A tryptophan on one of the target's helices marked the site, next to a β-sheet bearing an arginine, small polar side chains and a hydrophobic patch. The target was a RusA family crossover junction endodeoxyribonuclease from Eubacteriales, and the binder was an 88-residue miniprotein. All structures and binding changes here were computational predictions, not observations.

Target sequence: MEAKFTIPGRAIPKARPRVTRAGYAYTPRTTQQFEQLVRIAYKNQCGNFEFPKGAPLLMNIEFCFEPPKSWPKQKREKAIQRKKYPTARPDLDNLWKAVADALNGIAYNDDSQIVAVTCRKVYGEKYRSNVQIATLNY

Starting binder sequence: MSKPLYSDKELAFIVFVDKNGEVKRAMLRGDDGEVFEHVILKKFTKEIAEQVAKIYGADVYYVSEENFGKSDEEIAKIAIAEVKKRKQ

Co-folded model of the target and the binder:
């Protein structure tokens, strides 16, 4: 079983919950917006498909970033042609966690079903994230 | 058949197996400066590694315990050379 979809927009890493002066925990707004983009993209492209409860899952993600606009045209072209790769923050760990958390109760019951994750950051013409989720047969 | 997500390069799925046949870790590597991911493993067997490599569109390269002390860069060079050789 397999699901593939593309998330438009800049990937935002999973942030730690923050606490207001009143003591309420909250997630920063930009993180909430990315997680909602993940959910919308999944529903639009995969519909109501849900992996079986307890099924072991592989998650595979390509995070595409636009090269900095301050770079010379030739440098930006080399980056888009995959001759340069993103090395700056955000870290891959926090990026895939944002995607996985957003899909809890939507693509699968719980992200603890994910037994392996592979991801990379690349440059491209537009911010986007290509996601693949597949079952593994034990 | 679904198209692999990482179809732009020849890739090695490098799987570290101890003397008891247990998978200890794995990594995915190509032959250029791509920033590749960390692989998270739960109950990972050689049979599962083969399924995963197929989904990635990668060839599996097994590293035995006596080679665990080599750097990831050194192992990746060897693995990629072997993967390319298999495709000739």
């Amino acid at each position: 079983m397999e699901a593939k979809f593309t998330i438009p927009g800049r990937a935002i890493p999973k942030a730690r919950p923050r606490v207001t002066r009143a003591g309420y925990a909250y997630t920063p707004r930009t993180t909430q917006q990315f997680e909602q983009l993940v959910r919308i993209a999944y529903k639009n492209q995969c519909g109501n498909f849900e992996f079986p409860k307890g099924a072991p899952l592989l998650m595979n993600i390509e995070f595409c970033f636009e090269p900095p606009k301050s770079w010379p045209k030739q440098k930006r072209e080399k980056a888009i042609q995959r001759k340069k790769y993103p090395t700056a923050r955000p870290d891959l760990d926090n990026l895939w966690k944002a995607v996985a958390d957003a899909l809890n109760g939507i693509a699968y019951n719980d992200d603890s079903q994910i037994v392996a994750v592979t991801c990379r950051k690349v440059y491209g013409e537009k911010y986007r994230s290509n996601v693949q989720i597949a079952t593994l047969n034990y | 058949m679904s198209k692999p997500l990482y179809s732009d390069k020849e890739l090695a799925f490098i799987v570290f197996v101890d003397k008891n046949g247990e998978v200890k870790r794995a990594m995915l590597r190509g032959d250029d400066g791509e920033v590749f991911e960390h692989v998270i493993l739960k109950k990972f067997t050689k049979e599962i590694a083969e399924q995963v490599a197929k989904i990635y569109g990668a060839d599996v390269y097994y590293v035995s315990e006596e080679n665990f002390g080599k750097s990831d860069e050194e192992i990746a060079k060897i693995a990629i050379a072997e993967v390319k050789k298999r495709k000739q």

Each variant was made by mutating the best design so far and was compared with it.

Variant 1 combined p.Tyr6Glu and p.Ile48Leu. Binder Tyr6, in a loop, lay across target Asn60, Glu62, Thr118 and Arg120, while Ile48, in the binder's first helix, touched target Tyr138. Predicted affinity fell sharply. No reliable pose emerged. Putting a carboxylate in place of a ring beside target Glu62 may have been costly, but the mutations were not separated.

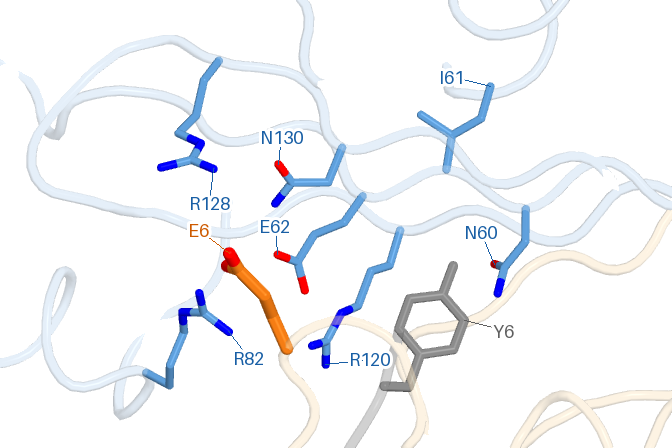
Binder p.Tyr6Glu, overlaid on the earlier pose near target Asn60, Glu62 and Arg120, with the old side chain gray, the new orange and target residues blue. The close-ups each come from a single predicted structure, whose polar contacts are dashed; the text goes by what most predictions agree on, which may be fewer bonds.

Variant 2, p.Ser2Tyr, replaced a loop serine that hydrogen-bonded to target Glu2 and Lys4. The predicted effect was negative. The tyrosine found no lasting partner, suggesting that the short serine placed its hydroxyl better for these charged residues.

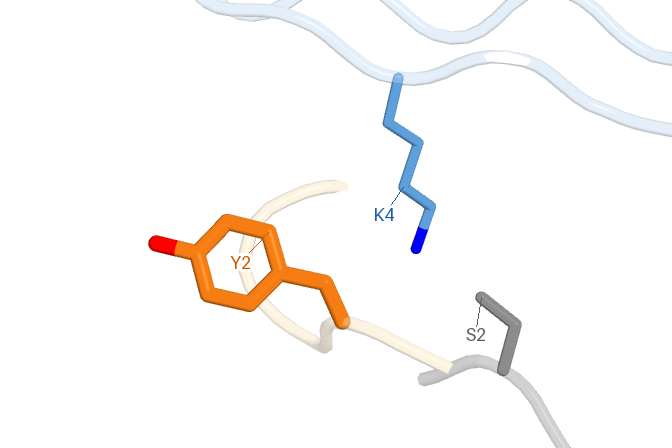
Binder p.Ser2Tyr near target Lys4, with the old binder overlaid on the new pose.

Variant 3 carried p.Leu28Phe in the second strand, where leucine rested against target Thr118. It was inferior by the score. Phenylalanine kept that contact, but binder Leu5 and Tyr6 lost theirs with target Ile61, so the added bulk may have nudged their loop.

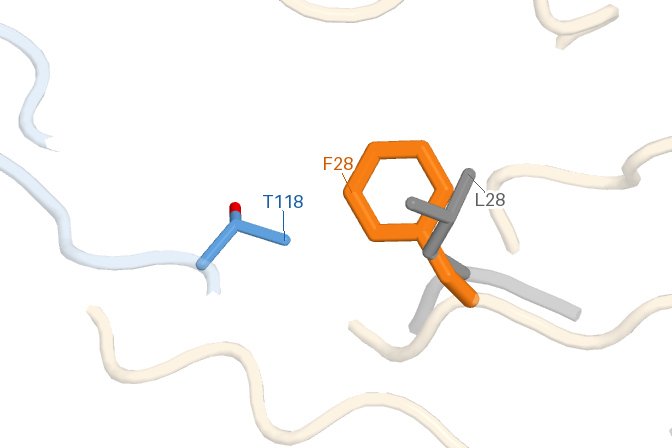
Binder p.Leu28Phe beside target Thr118.

In variant 4, p.Ile40Trp changed a third-strand residue that touched target Trp96 and paired its backbone with target Ala116. A large predicted loss followed. The new tryptophan made neither interaction and only grazed target Val115; it was probably too bulky for the paired strands.

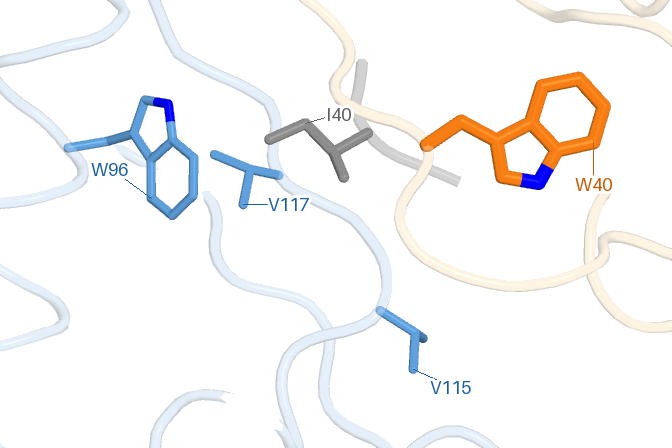
Binder p.Ile40Trp with target Trp96, Val115 and Val117.

Variant 5 joined p.Glu34Phe with p.Gln51Phe. The loop glutamate lay against target Tyr85 and formed a salt bridge with Arg120, and the helical glutamine hydrogen-bonded to the backbone of target Asn137. The pair was predicted to be strongly deleterious. The binder could not be placed with confidence. Phenylalanine could supply neither polar interaction, and either omission might have mattered.

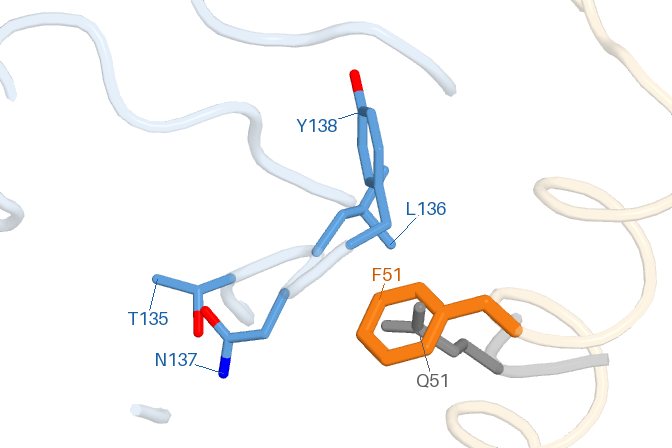
Binder p.Gln51Phe near target Asn137 and Tyr138.

Variant 6, p.Phe44Trp, enlarged a loop residue that only brushed target Ala116. Predicted affinity fell steeply. The tryptophan settled against Ala116 and hydrogen-bonded to the backbone of target Val115, but binder Lys3 and Tyr6 lost hydrogen bonds to target Lys4 and Ile61, respectively. The local fit may have come at the expense of the wider interface.

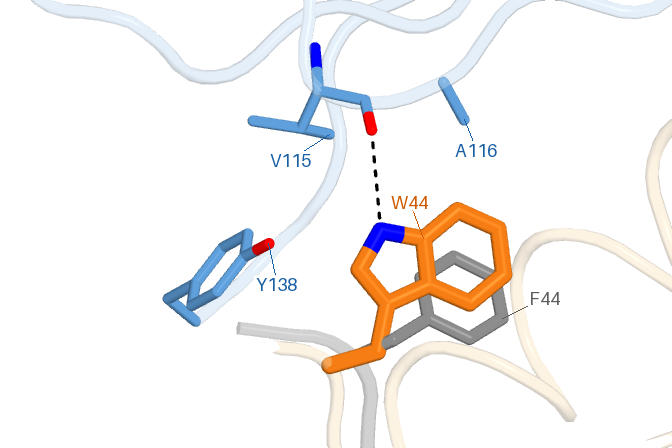
Binder p.Phe44Trp with target Val115, Ala116 and Tyr138.

Variant 7 introduced p.Lys9Leu and p.Val35Phe at loop positions that skimmed target Tyr85 and Arg120, respectively. The result was a predicted loss. Both new side chains scarcely reached Arg120, whose salt bridge with binder Glu34 gave way to one with binder Asp32. The extra hydrophobic surface apparently found little to cover.

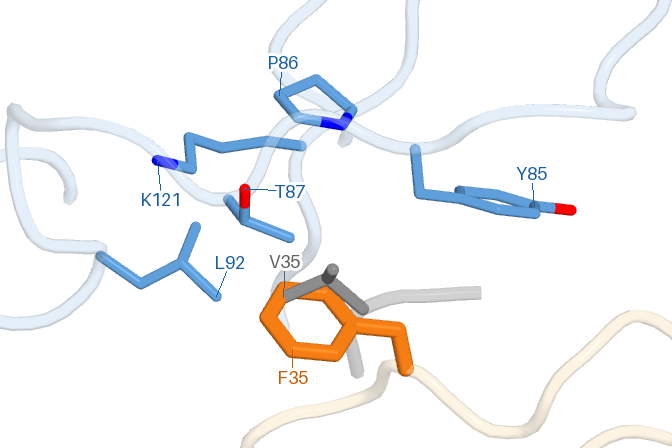
Binder p.Val35Phe near target Tyr85, Leu92 and Lys121.

Variant 8, p.Phe36Met, altered a loop residue lying against target Arg120. It was far inferior by the score and gave no dependable pose. A flat ring likely supported the arginine better than a flexible methionine could.

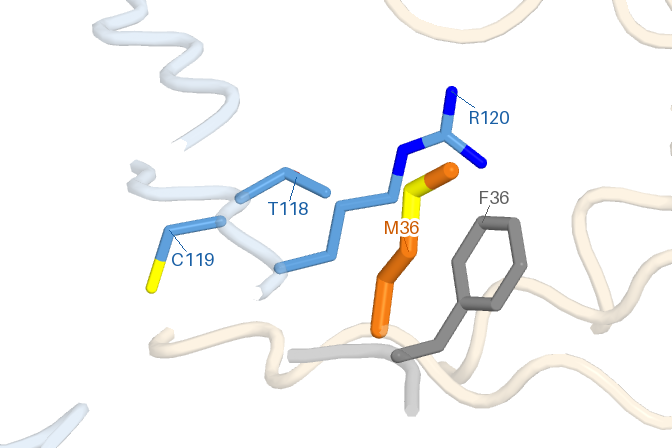
Binder p.Phe36Met with target Thr118, Cys119 and Arg120.

Variant 9, still built on the starting design, paired p.Tyr6Trp with p.Glu22Asn. The tyrosine covered the target sheet and hydrogen-bonded to its Asn60, whereas the loop glutamate had no stable target contact. Predicted affinity rose, and both mutations were carried forward. Binder Trp6 spread over target Asn60, Ile61, Glu62, Thr118 and Arg120, while binder Asn22 stayed unengaged. The broader ring plausibly outweighed the loss of tyrosine's hydrogen bonds.

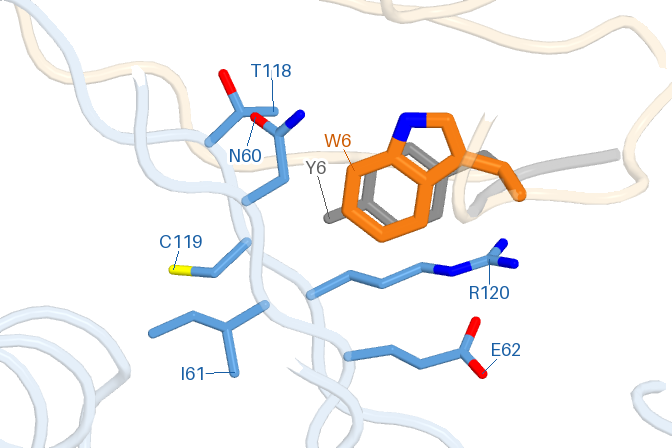
Binder p.Tyr6Trp with target Asn60, Glu62, Thr118 and Arg120.

Variant 10 made p.Glu37Thr and p.His38Leu in the third strand. The glutamate paired its backbone with target Cys119, touched Leu92 and sat near the like-charged Asp93; the histidine hydrogen-bonded to target Thr118. This brought a predicted gain and became the best design so far. Threonine kept the backbone pairing and nestled against Cys119, leucine made only glancing contacts, and binder Val39 met target Trp96. Relief of charge repulsion was a likely contributor, although neither mutation was tested alone.

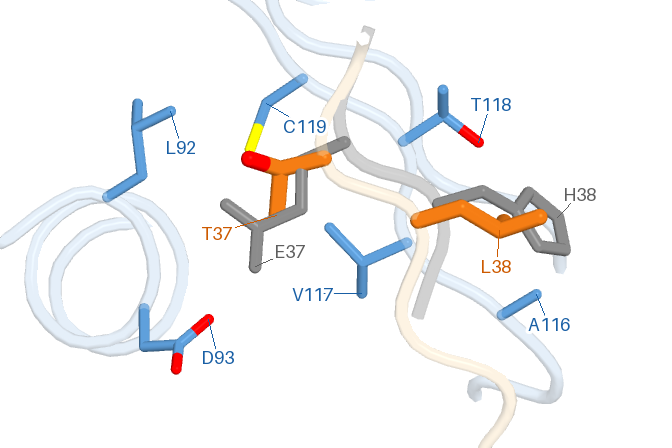
Binder p.Glu37Thr and p.His38Leu near target Leu92, Asp93, Thr118 and Cys119.

Variant 11, p.Trp6Tyr, reverted a residue that now covered target Asn60, Thr118 and Arg120 and hydrogen-bonded to Glu62. The predicted effect was strongly negative. Tyrosine regained its bond to Asn60 but let go of Thr118 and Glu62. This isolated the tryptophan's value in this background, probably a matter of its wider reach.

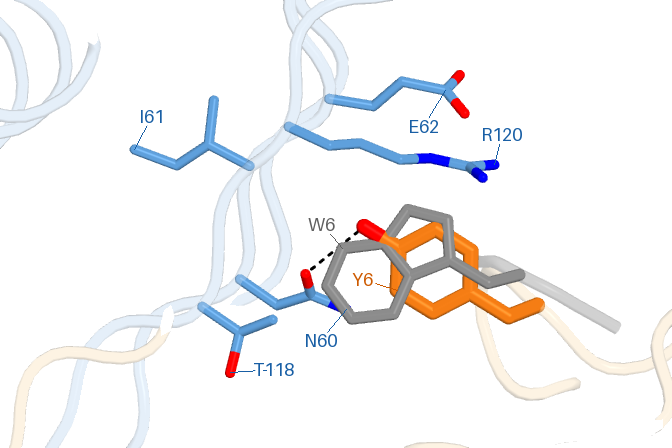
Binder p.Trp6Tyr with target Asn60, Glu62, Thr118 and Arg120.

Variant 12 applied p.Thr37Phe to the residue paired with target Cys119. It was predicted to be about neutral, and threonine stayed. The ring preserved the pairing and reached target Leu92, Asp93 and Trp96 for no net benefit. Avoiding negative charge here may have counted for more than extra packing.

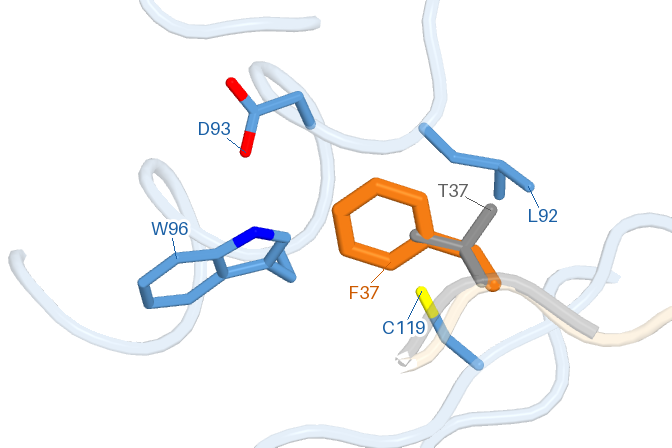
Binder p.Thr37Phe with target Leu92, Asp93, Trp96 and Cys119.

Variant 13 combined p.Phe36Val and p.Ile55Val. The phenylalanine then touched target Thr118 and Arg120, and the helical isoleucine met target Leu58. The predicted loss was large. The valines retained Arg120 and Leu58, but binder position 36 lost Thr118, and binder Phe44 left target Val115 and Ala116. Either smaller side chain could have left the interface underfilled.

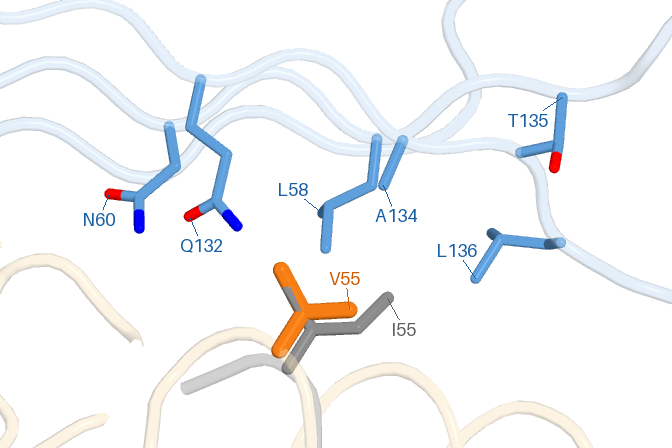
Binder p.Ile55Val near target Leu58, Ala134 and Leu136.

In variant 14, p.Tyr56Glu replaced a first-helix tyrosine that leaned on target Asn60 and Thr118 and hydrogen-bonded to the latter. The mutation was predicted to be beneficial and was kept. Glutamate hydrogen-bonded to both residues, and binder Trp6 gained packing against target Ile61 and Glu62 while losing its hydrogen bond to Glu62. A carboxylate seemed well suited to the neighboring amide and hydroxyl donors.

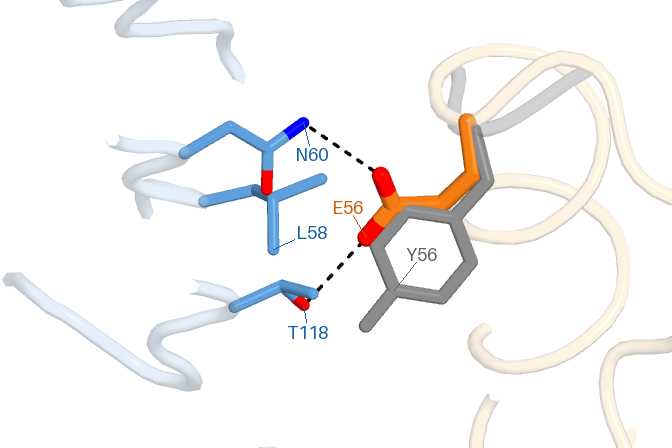
Binder p.Tyr56Glu with target Leu58, Asn60 and Thr118.

Variant 15 carried the loop mutations p.Pro4Glu and p.Lys42Gln. The proline lightly touched target Lys4; the lysine hydrogen-bonded to the backbone of target Ser112 and paired its own backbone with target Val115. Predicted affinity fell a long way. Glutamine still contacted both but lost the backbone pairing, the glutamate remained peripheral, and binder Ser2 lost its bonds to target Glu2 and Lys4. Loosening in either region could have been responsible.

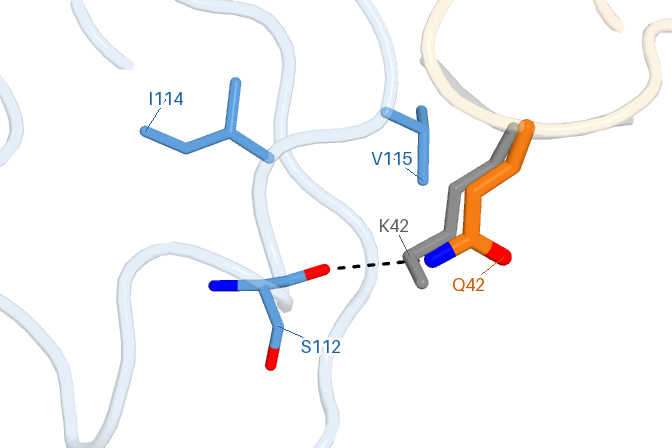
Binder p.Lys42Gln with target Ser112, Ile114 and Val115.

Variant 16 brought together p.Ser7Asn and p.Glu56Asp. The loop serine just reached target Arg82 and Arg120, and the glutamate bonded to target Asn60 and Thr118. The combination was predicted to be highly deleterious. Its pose was too uncertain for contacts to explain why. Aspartate may have been too short for those bonds, though the asparagine could also have contributed.

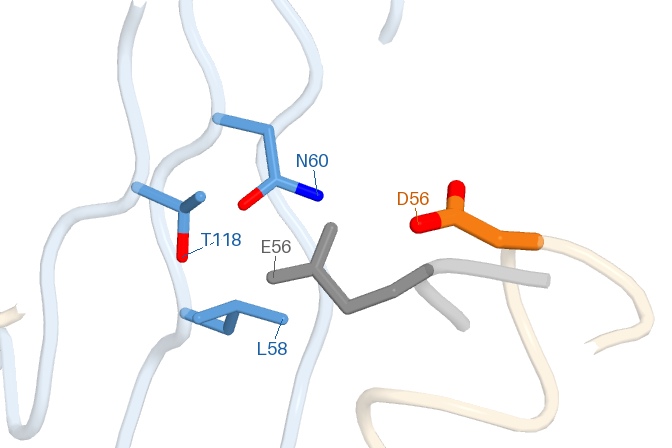
Binder p.Glu56Asp, overlaid on the earlier pose near target Leu58, Asn60 and Thr118.

The best design overall was variant 14, carrying p.Tyr6Trp, p.Glu22Asn, p.Glu37Thr, p.His38Leu and p.Tyr56Glu. It was far superior to the start by the score, with a confidently modelled interface.

Final binder sequence: MSKPLWSDKELAFIVFVDKNGNVKRAMLRGDDGEVFTLVILKKFTKEIAEQVAKIEGADVYYVSEENFGKSDEEIAKIAIAEVKKRKQ

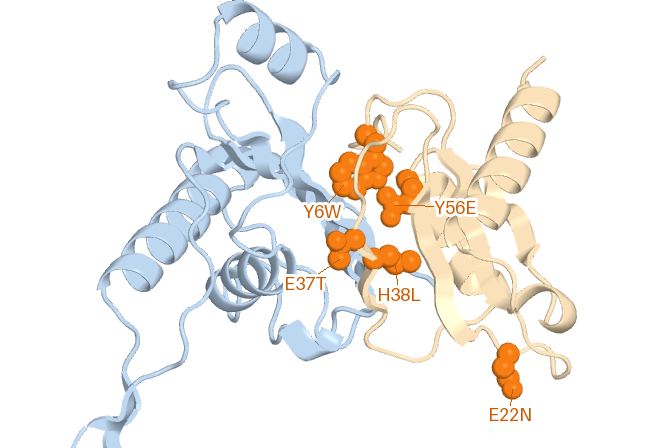
The final complex, with the target pale blue, the binder pale orange and side chains differing from the start as orange spheres.

The predictions favored a binder whose residues 37 to 42 paired backbones with the target stretch from Val115 to Cys119, with binder Val39 and Leu41 against target Trp96. Over the target's Asn60, Thr118 and Arg120, they preferred tryptophan at binder position 6, phenylalanine at 36 and a hydrogen-bonding glutamate at 56. Binder position 37, near target Asp93, accepted a small or a large uncharged side chain. The best design also kept binder Ser2 at target Glu2 and Lys4, acidic binder Asp8 and Glu34 around target Arg120, and aliphatic binder Ile48, Val52 and Ile55 on the patch formed by target Leu58, Leu136 and Tyr138.

The predictions disfavored larger aromatic side chains at binder positions 2, 28, 40 and 44, and removal of the ring at 36. Less certainly, since those mutations came in pairs, they also argued against shortening residues 55 or 56 and against replacing binder Glu34, Lys42 or Gln51.